The target is a fibronectin type III domain-containing protein from Bacillus: MKSKAVEFVTPPKAPENFQYQDLKNKSVKLTWDTVSGAQKYRVYRFSVKIAEVSNPSWSTTYLTPGTAYNFFVTAVGEGGESKQSNWIYFTAPKE

The starting design is an 89-residue helical minibinder: SELFKQGKRYIEGFANVAKNFGKLSPKMARDIFKIQSEKMNEIIDRLESKRDARELLREAREVLKKVKDPEQRRYLKNVIRRLERKANQ

The two are predicted to dock like this:
């Protein structure tokens, strides 16, 4: 009989302080706080996974100028995928 | 299925934009709603499960009750009509 020492493995906590910086007409940097137990993070744009990264940041140079965007991220660990972070929104400048 | 999960995320996105409408510029909120509706329609066209379509429809109708902006309502109503057709194939 297994002992009580065997614990359920739960997903990591949702990433916090998800924010954007360095926003330009075609580029942006996204950052969030490191999540304990995360093996990787998933970046979602318009609710579609567009990247998996090991560090708590993601950048792109492929924004469309003048377009509005939304993003959220999740953390993935041994227990699965976390709940979503806060959602962020911005419009890429036209120029 | 992955399509169903994506559909649920788009419906959550509609709710999130509508909830934050006063904090976003009106143009930004409408542009995001338009883009999300277009992507949702692509998901709906590929969705094969009537059960999944019915569940997404139920959730979309609940979100519509919370959306006040006429243009946001128009985009979401178009999504709902597309879900209705899929659910009744």
């Amino acid at each position: 009989m297994k002992s009580k020492a065997v614990e359920f493995v739960t997903p990591p906590k949702a990433p916090e302080n998800f924010q954007y910086q360095d926003l330009k007409n075609k580029s942006v940097k996204l950052t969030w706080d490191t999540v304990s137990g995360a093996q990787k993070y998933r970046v979602y744009r318009f609710s579609v996974k567009i990247a998996e990264v090991s560090n708590p940041s993601w950048s792109t140079t492929y924004l469309t100028p003048g377009t509005a965007y939304n993003f959220f991220v999740t953390a993935v660990g041994e227990g699965g995928e976390s709940k979503q972070s806060n959602w962020i929104y911005f419009t890429a400048p036209k120029e | 299925s992955e399509l169903f999960k994506q559909g649920k995320r788009y419906i959550e996105g509609f709710a999130n934009v509508a909830k934050n409408f006063g904090k976003l510029s009106p143009k930004m909120a409408r542009d995001i709603f338009k883009i999300q509706s277009e992507k949702m329609n692509e998901i709906i066209d590929r969705l094969e499960s009537k059960r999944d379509a019915r569940e997404l429809l139920r959730e979309a109708r609940e979100v519509l009750k919370k959306v006040k902006d006429p243009e946001q309502r128009r985009y979401l109503k178009n999504v709902i009509r597309r879900l209705e057709r899929k659910a009744n194939q």

The site spans the target's strands and loops and is rich in aromatic side chains. Binder helix 1 runs past target Tyr44, Phe46, Ser47, Gln84, Trp87 and Tyr89, while helix 2 covers target Phe46, Ala68, Asn70, Tyr89 and Phe90.

Every structure and outcome here is a model's prediction, not a lab measurement. All mutations are in the binder, and each mutant is compared with the parent sequence, the best design up to that point.

What does M28F do on helix 2?

Result: The mutant is less likely to bind, by the model. Binder Met28 rests against target Tyr89 and Phe90, and with phenylalanine the binder cannot be placed reliably. A rigid ring may fit here less well than a flexible chain.

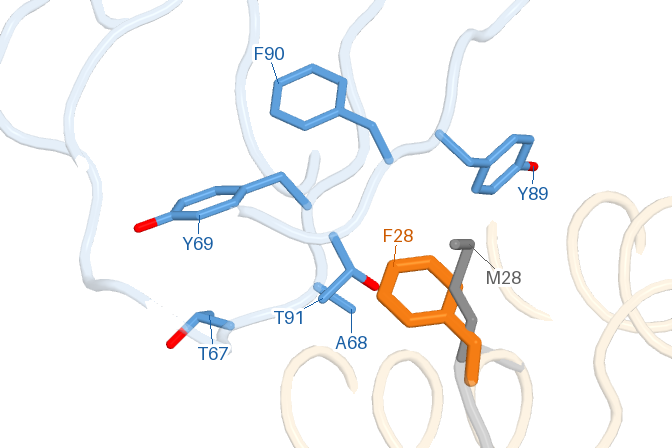
M28F laid onto the parent's pose, with the old side chain gray, the new one orange and target residues, including Tyr89 and Phe90, blue. Each close-up shows one of several predicted models, with close polar atoms joined by dashes; only those that persist from model to model count as bonds in the text.

How does N16I fare on helix 1?

Result: The model rates it less likely to bind. Binder Asn16 touches target Trp87 and hydrogen-bonds to target Tyr89. The mutant's pose is uncertain, but an isoleucine side chain cannot make that bond.

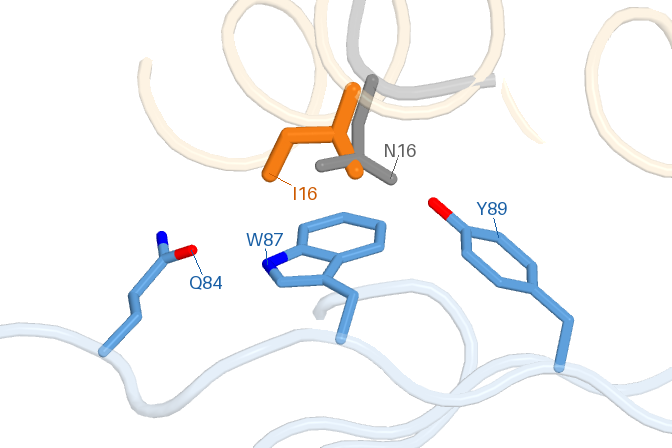
N16I beside target Gln84, Trp87 and Tyr89.

What about an aromatic ring there, N16F?

Result: Binding is predicted to be less likely. Phenylalanine could in principle stack with target Trp87 or Tyr89, yet no dependable pose emerges. It too lacks asparagine's polar tip.

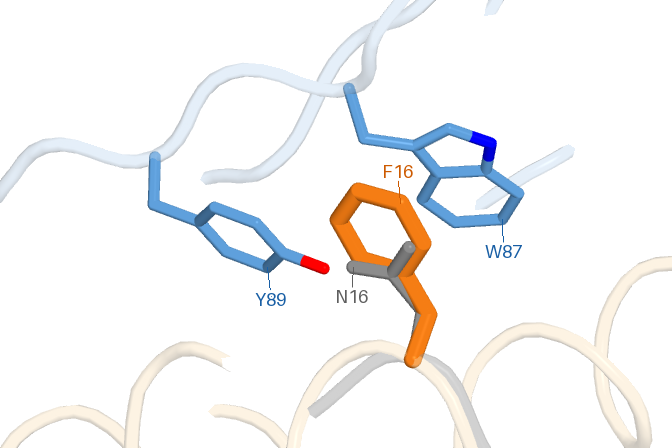
N16F overlaid on the parent's pose, near target Trp87 and Tyr89.

And the smaller N16V?

Result: This mutant is also less likely to bind, by the model, and its placement is unclear. Small and large hydrophobic residues both lose at binder position 16, which suggests that the hydrogen bond to target Tyr89 matters.

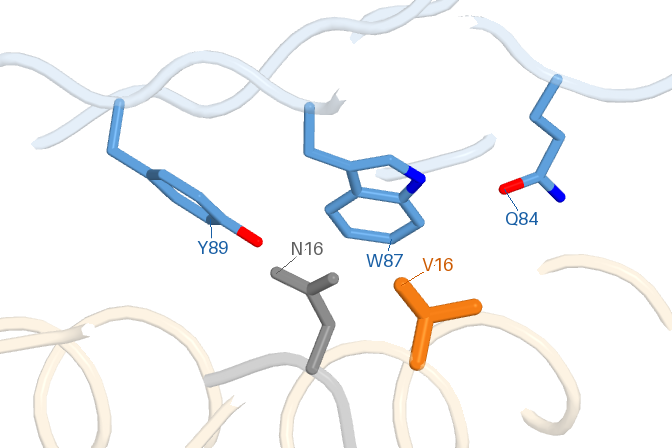
N16V with target Gln84, Trp87 and Tyr89.

What happens with E12Y+I35A+K39I?

Result: The combination comes out less likely to bind in the prediction. In the parent sequence, binder Glu12 hydrogen-bonds to target Gln84, while binder Ile35 and Lys39 lean on target Phe46. Alanine may leave that ring poorly covered, but the pose is unresolved and no single mutation can be blamed.

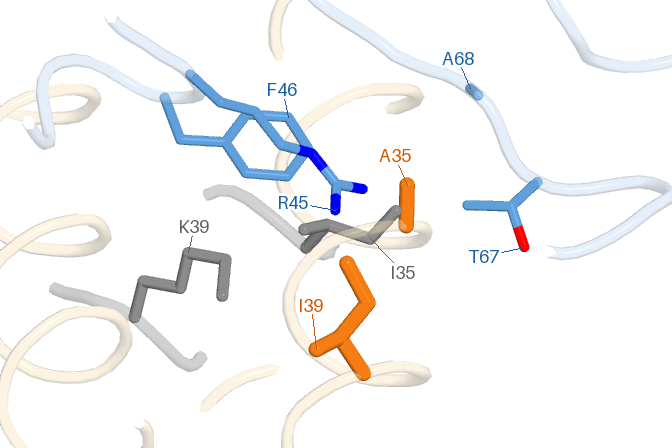
I35A+K39I near target Arg45, Phe46, Thr67 and Ala68.

How does M28W compare with the parent sequence?

Result: By the model, it is far less likely to bind. Methionine's packing against target Tyr89 and Phe90 gives way to an uncertain pose. Tryptophan costs more than phenylalanine does, consistent with limited room.

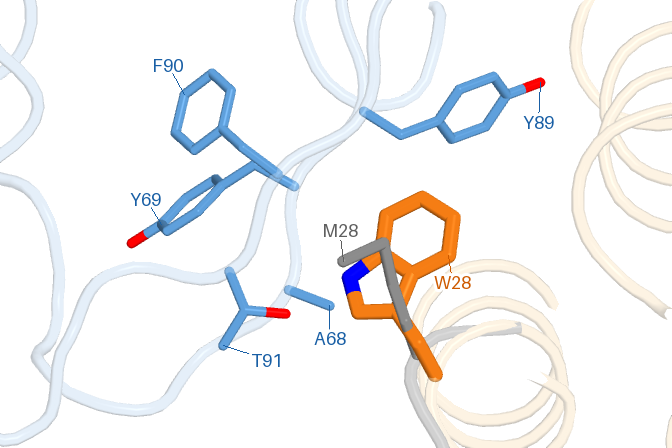
M28W superimposed on the parent's pose, by target Ala68, Tyr89 and Phe90.

What comes of M28L+I32D+Q36E?

Result: The model finds binding less likely and settles on no clear arrangement. Besides replacing binder Met28, this changes Ile32, which nestles against target Ala68, Asn70 and Tyr89, and binder Gln36, which hydrogen-bonds to target Asn70. Burying aspartate's charge is a plausible cost, though the mutations are not tested separately.

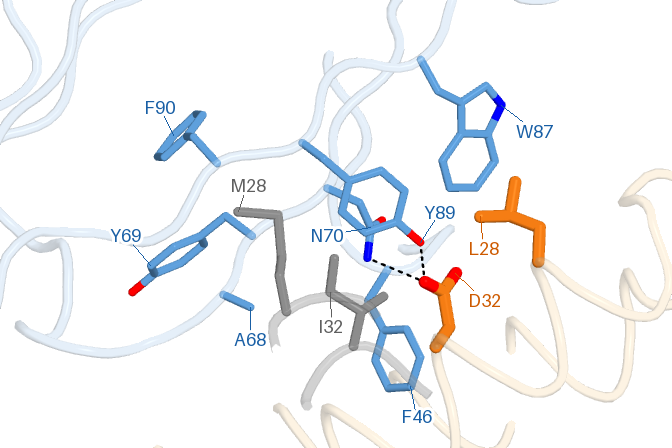
M28L+I32D among target Phe46, Ala68, Asn70, Tyr89 and Phe90.

What does Y10L do on helix 1?

Result: The mutant is far more likely to bind, by the model, and becomes the parent sequence. Binder Tyr10 lies across target Phe46, Ser47 and Val48 and hydrogen-bonds to the Phe46 backbone. Leu10 keeps only the Ser47 contact, while binder Met28 now also reaches target Ala68. The smaller side chain may let both helices seat better, outweighing the lost hydrogen bond.

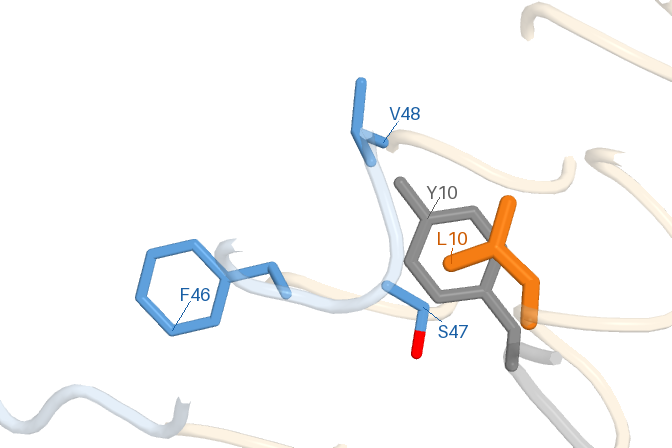
Y10L against target Phe46, Ser47 and Val48.

Where does N16D+K39L+Q72M lead?

Result: Binding becomes more likely in the model, and all three mutations are carried forward. Binder Asp16 keeps the contact with target Trp87 and the hydrogen bond to target Tyr89. Binder Leu39 meets target Phe46 as lysine did, but without a charge, which may suit the ring. Binder position 72, on helix 4, has no lasting target contact before or after. The credit cannot be assigned to any one change.

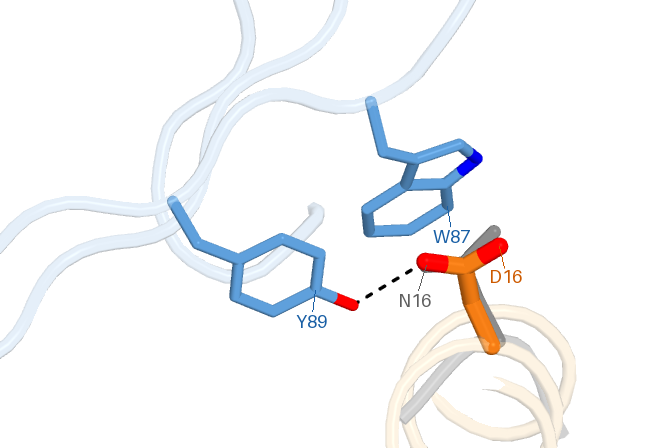
N16D next to target Trp87 and Tyr89.

How does M28F behave in this new parent sequence?

Result: It is predicted to be far less likely to bind. Binder Phe28 retains methionine's contacts with target Ala68, Tyr89 and Phe90 and adds Thr91. Meanwhile binder Ile32 trades target Tyr89 for Tyr69, and binder Leu39 picks up target Val48. The ring seems to shift helix 2, so added contacts need not mean a better fit.

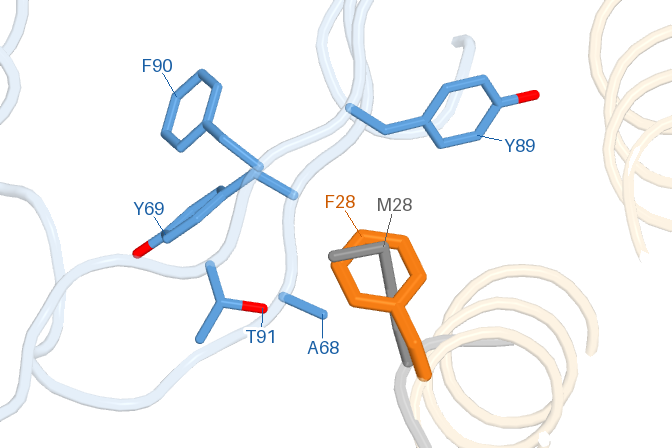
M28F with target Ala68, Tyr69, Tyr89, Phe90 and Thr91.

And M28W in the same background?

Result: The model again makes it far less likely to bind. No trustworthy pose replaces methionine's fit against target Ala68, Tyr89 and Phe90. Both aromatics lose in both backgrounds, strengthening the case for a slim side chain.

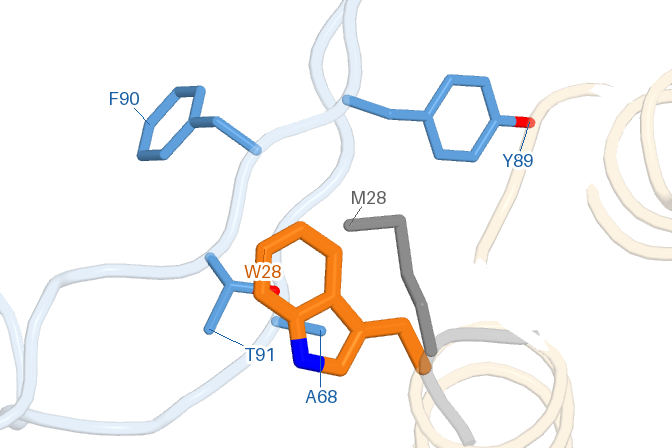
M28W placed on the parent's pose, near target Ala68, Tyr89 and Phe90.

What is the effect of I35T?

Result: This mutant is much less likely to bind, by the model. Binder Thr35 still touches target Phe46, so the contacts alone do not explain the drop. A smaller, more polar side chain probably covers the ring less well.

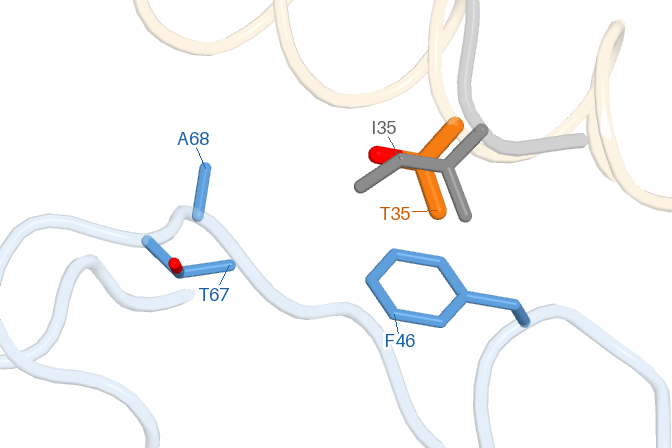
I35T beside target Phe46, Thr67 and Ala68.

What about I32M, one helical turn away?

Result: Predicted binding is far less likely. Binder Met32 keeps target Ala68, Asn70 and Tyr89 and gains Tyr69, but loses target Phe46, which isoleucine reaches in this parent sequence. Binder Arg9 adds packing against target Ser47 and Phe72. Isoleucine's branched shape may be what bridges the target's Phe46 and Tyr89.

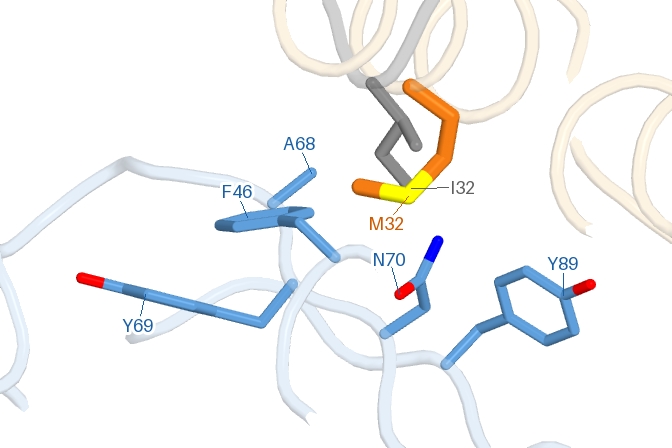
I32M among target Phe46, Ala68, Tyr69, Asn70 and Tyr89.

How does L10P turn out?

Result: The model judges it far less likely to bind. Binder Pro10 still meets target Ser47, but binder Gln36 switches its hydrogen bond from target Asn70 to Ser47. Binder Ile32 and Leu39 lose target Ala68 and Phe46, respectively. Proline may distort helix 1 and displace its neighbor.

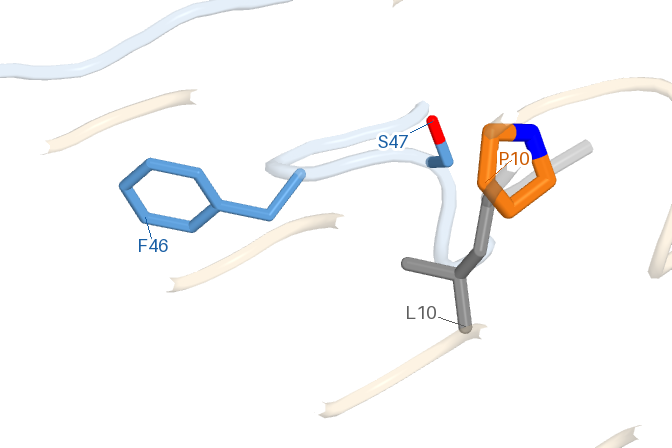
L10P by target Phe46 and Ser47.

What does Q6E change?

Result: Binding is much less likely, according to the model. Neither side chain holds a consistent target contact in this comparison, although binder Ile32 loses target Ala68. The added negative charge may matter, but the contacts leave so large an effect unexplained.

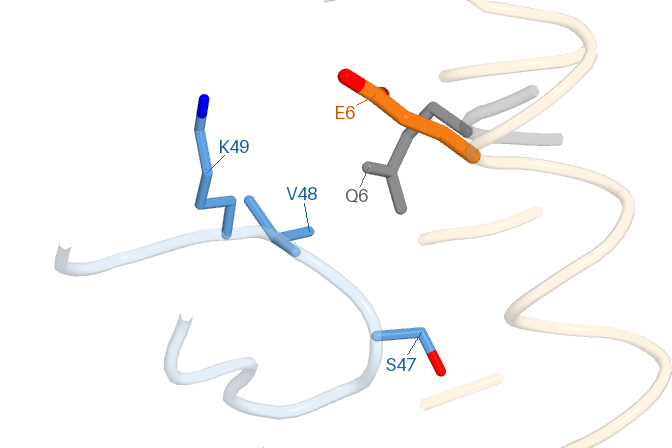
Q6E near target Ser47, Val48 and Lys49.

What happens with G13P?

Result: The mutant is far less likely to bind in the prediction. Binder Gly13 only grazes target Ser47 and Trp87, and with proline the docking is uncertain. Proline adds bulk and removes a backbone hydrogen-bond donor within helix 1, and either could be responsible.

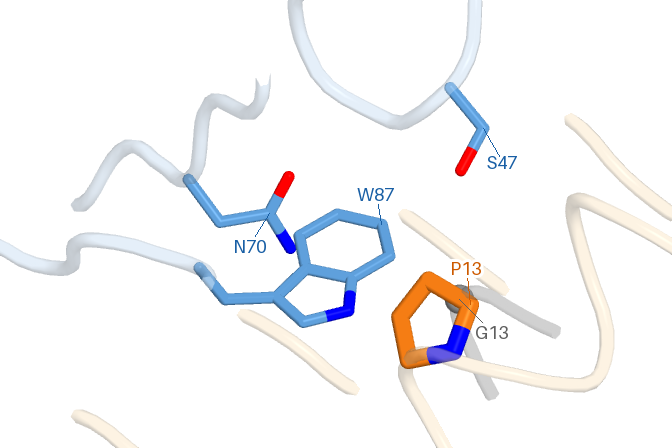
G13P with target Ser47, Asn70 and Trp87.

How does E12W fare?

Result: It is more likely to bind, by the model, and joins the parent sequence. Binder Glu12's hydrogen bond to target Gln84 is replaced by tryptophan lying against target Phe72, Gln84 and Trp87. The broad indole ring appears to cover an aromatic patch that glutamate leaves open.

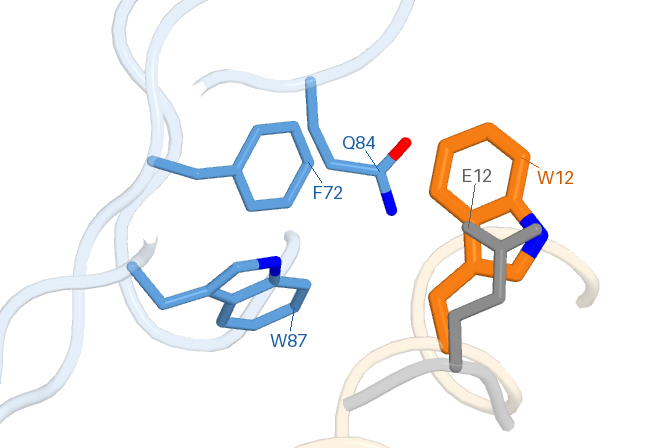
E12W beside target Phe72, Gln84 and Trp87.

What does L24M do in the loop between helices 1 and 2?

Result: The model rates this mutant less likely to bind. Both side chains touch target Tyr89, so the contacts offer no clear reason. The more flexible methionine may cost more to hold in place.

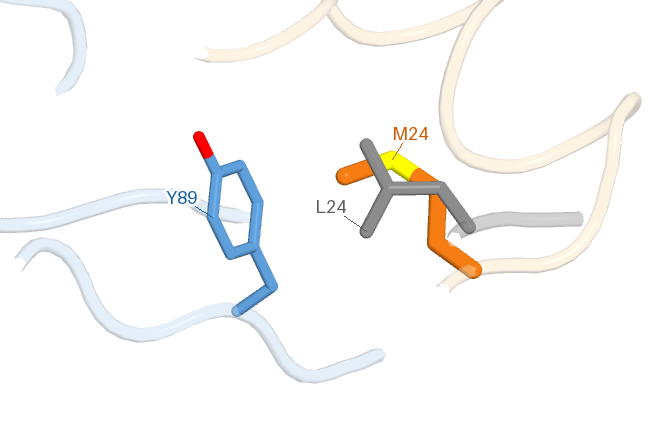
L24M next to target Tyr89.

How does W12Y compare?

Result: Binding is less likely, by the model, so tryptophan stays. Binder Tyr12 loses target Phe72 and only brushes target Gln84 and Trp87. Its single ring seems too small to span the patch.

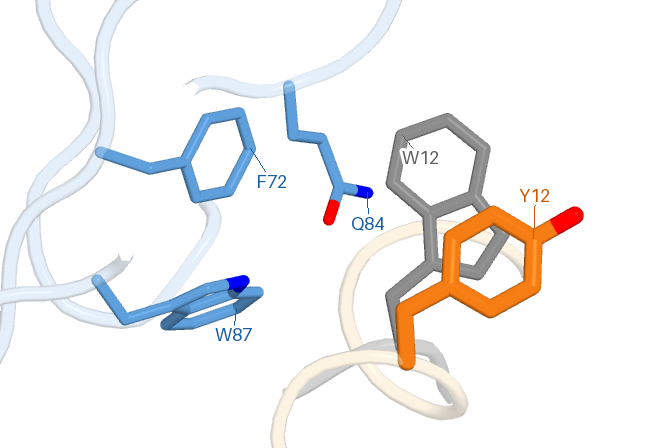
W12Y with target Phe72, Gln84 and Trp87.

The best design overall carries Y10L+E12W+N16D+K39L+Q72M. By the model, it is far more likely to bind than the starting design, and its interface is predicted with confidence.

Its sequence is: SELFKQGKRLIWGFADVAKNFGKLSPKMARDIFKIQSELMNEIIDRLESKRDARELLREAREVLKKVKDPEMRRYLKNVIRRLERKANQ

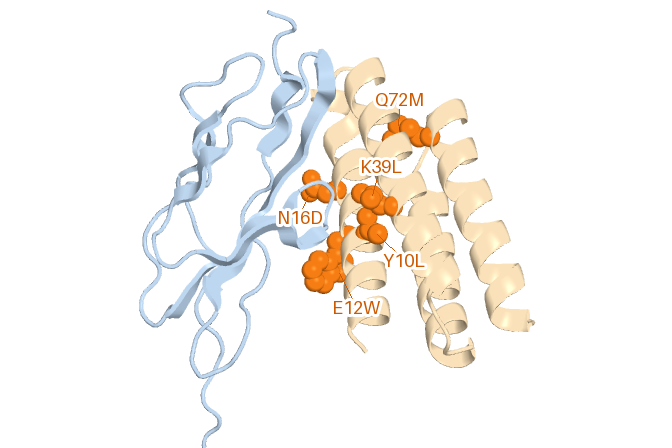
The final complex, with the target pale blue, the binder pale orange and the side chains of Y10L+E12W+N16D+K39L+Q72M as orange spheres.

The predictions favor a binder that covers this target's aromatic rings with closely fitted side chains. On binder helix 1, that means leucine at 10 against target Ser47, tryptophan at 12 across target Phe72, Gln84 and Trp87, and aspartate or asparagine at 16 to hydrogen-bond with target Tyr89. In the final design, binder Gln6 and Arg9 also hydrogen-bond with target Ser47 and rest against target Val48 and Tyr44, respectively.

Around target Tyr89, the favored binder places Val17, Leu24 and a flexible Met28. Its branched Ile32 reaches from there to target Phe46, which binder Ile35 and Leu39 also cover, while binder Gln36 hydrogen-bonds to target Asn70.

In the binder, the predictions disfavor aromatics at 28, hydrophobic residues at 16, tyrosine at 10, threonine at 35, glutamate at 6 and proline at 10 or 13. Even methionine at 24 or 32 loses ground, which suggests that a side chain here needs a matching shape as well as a nonpolar surface.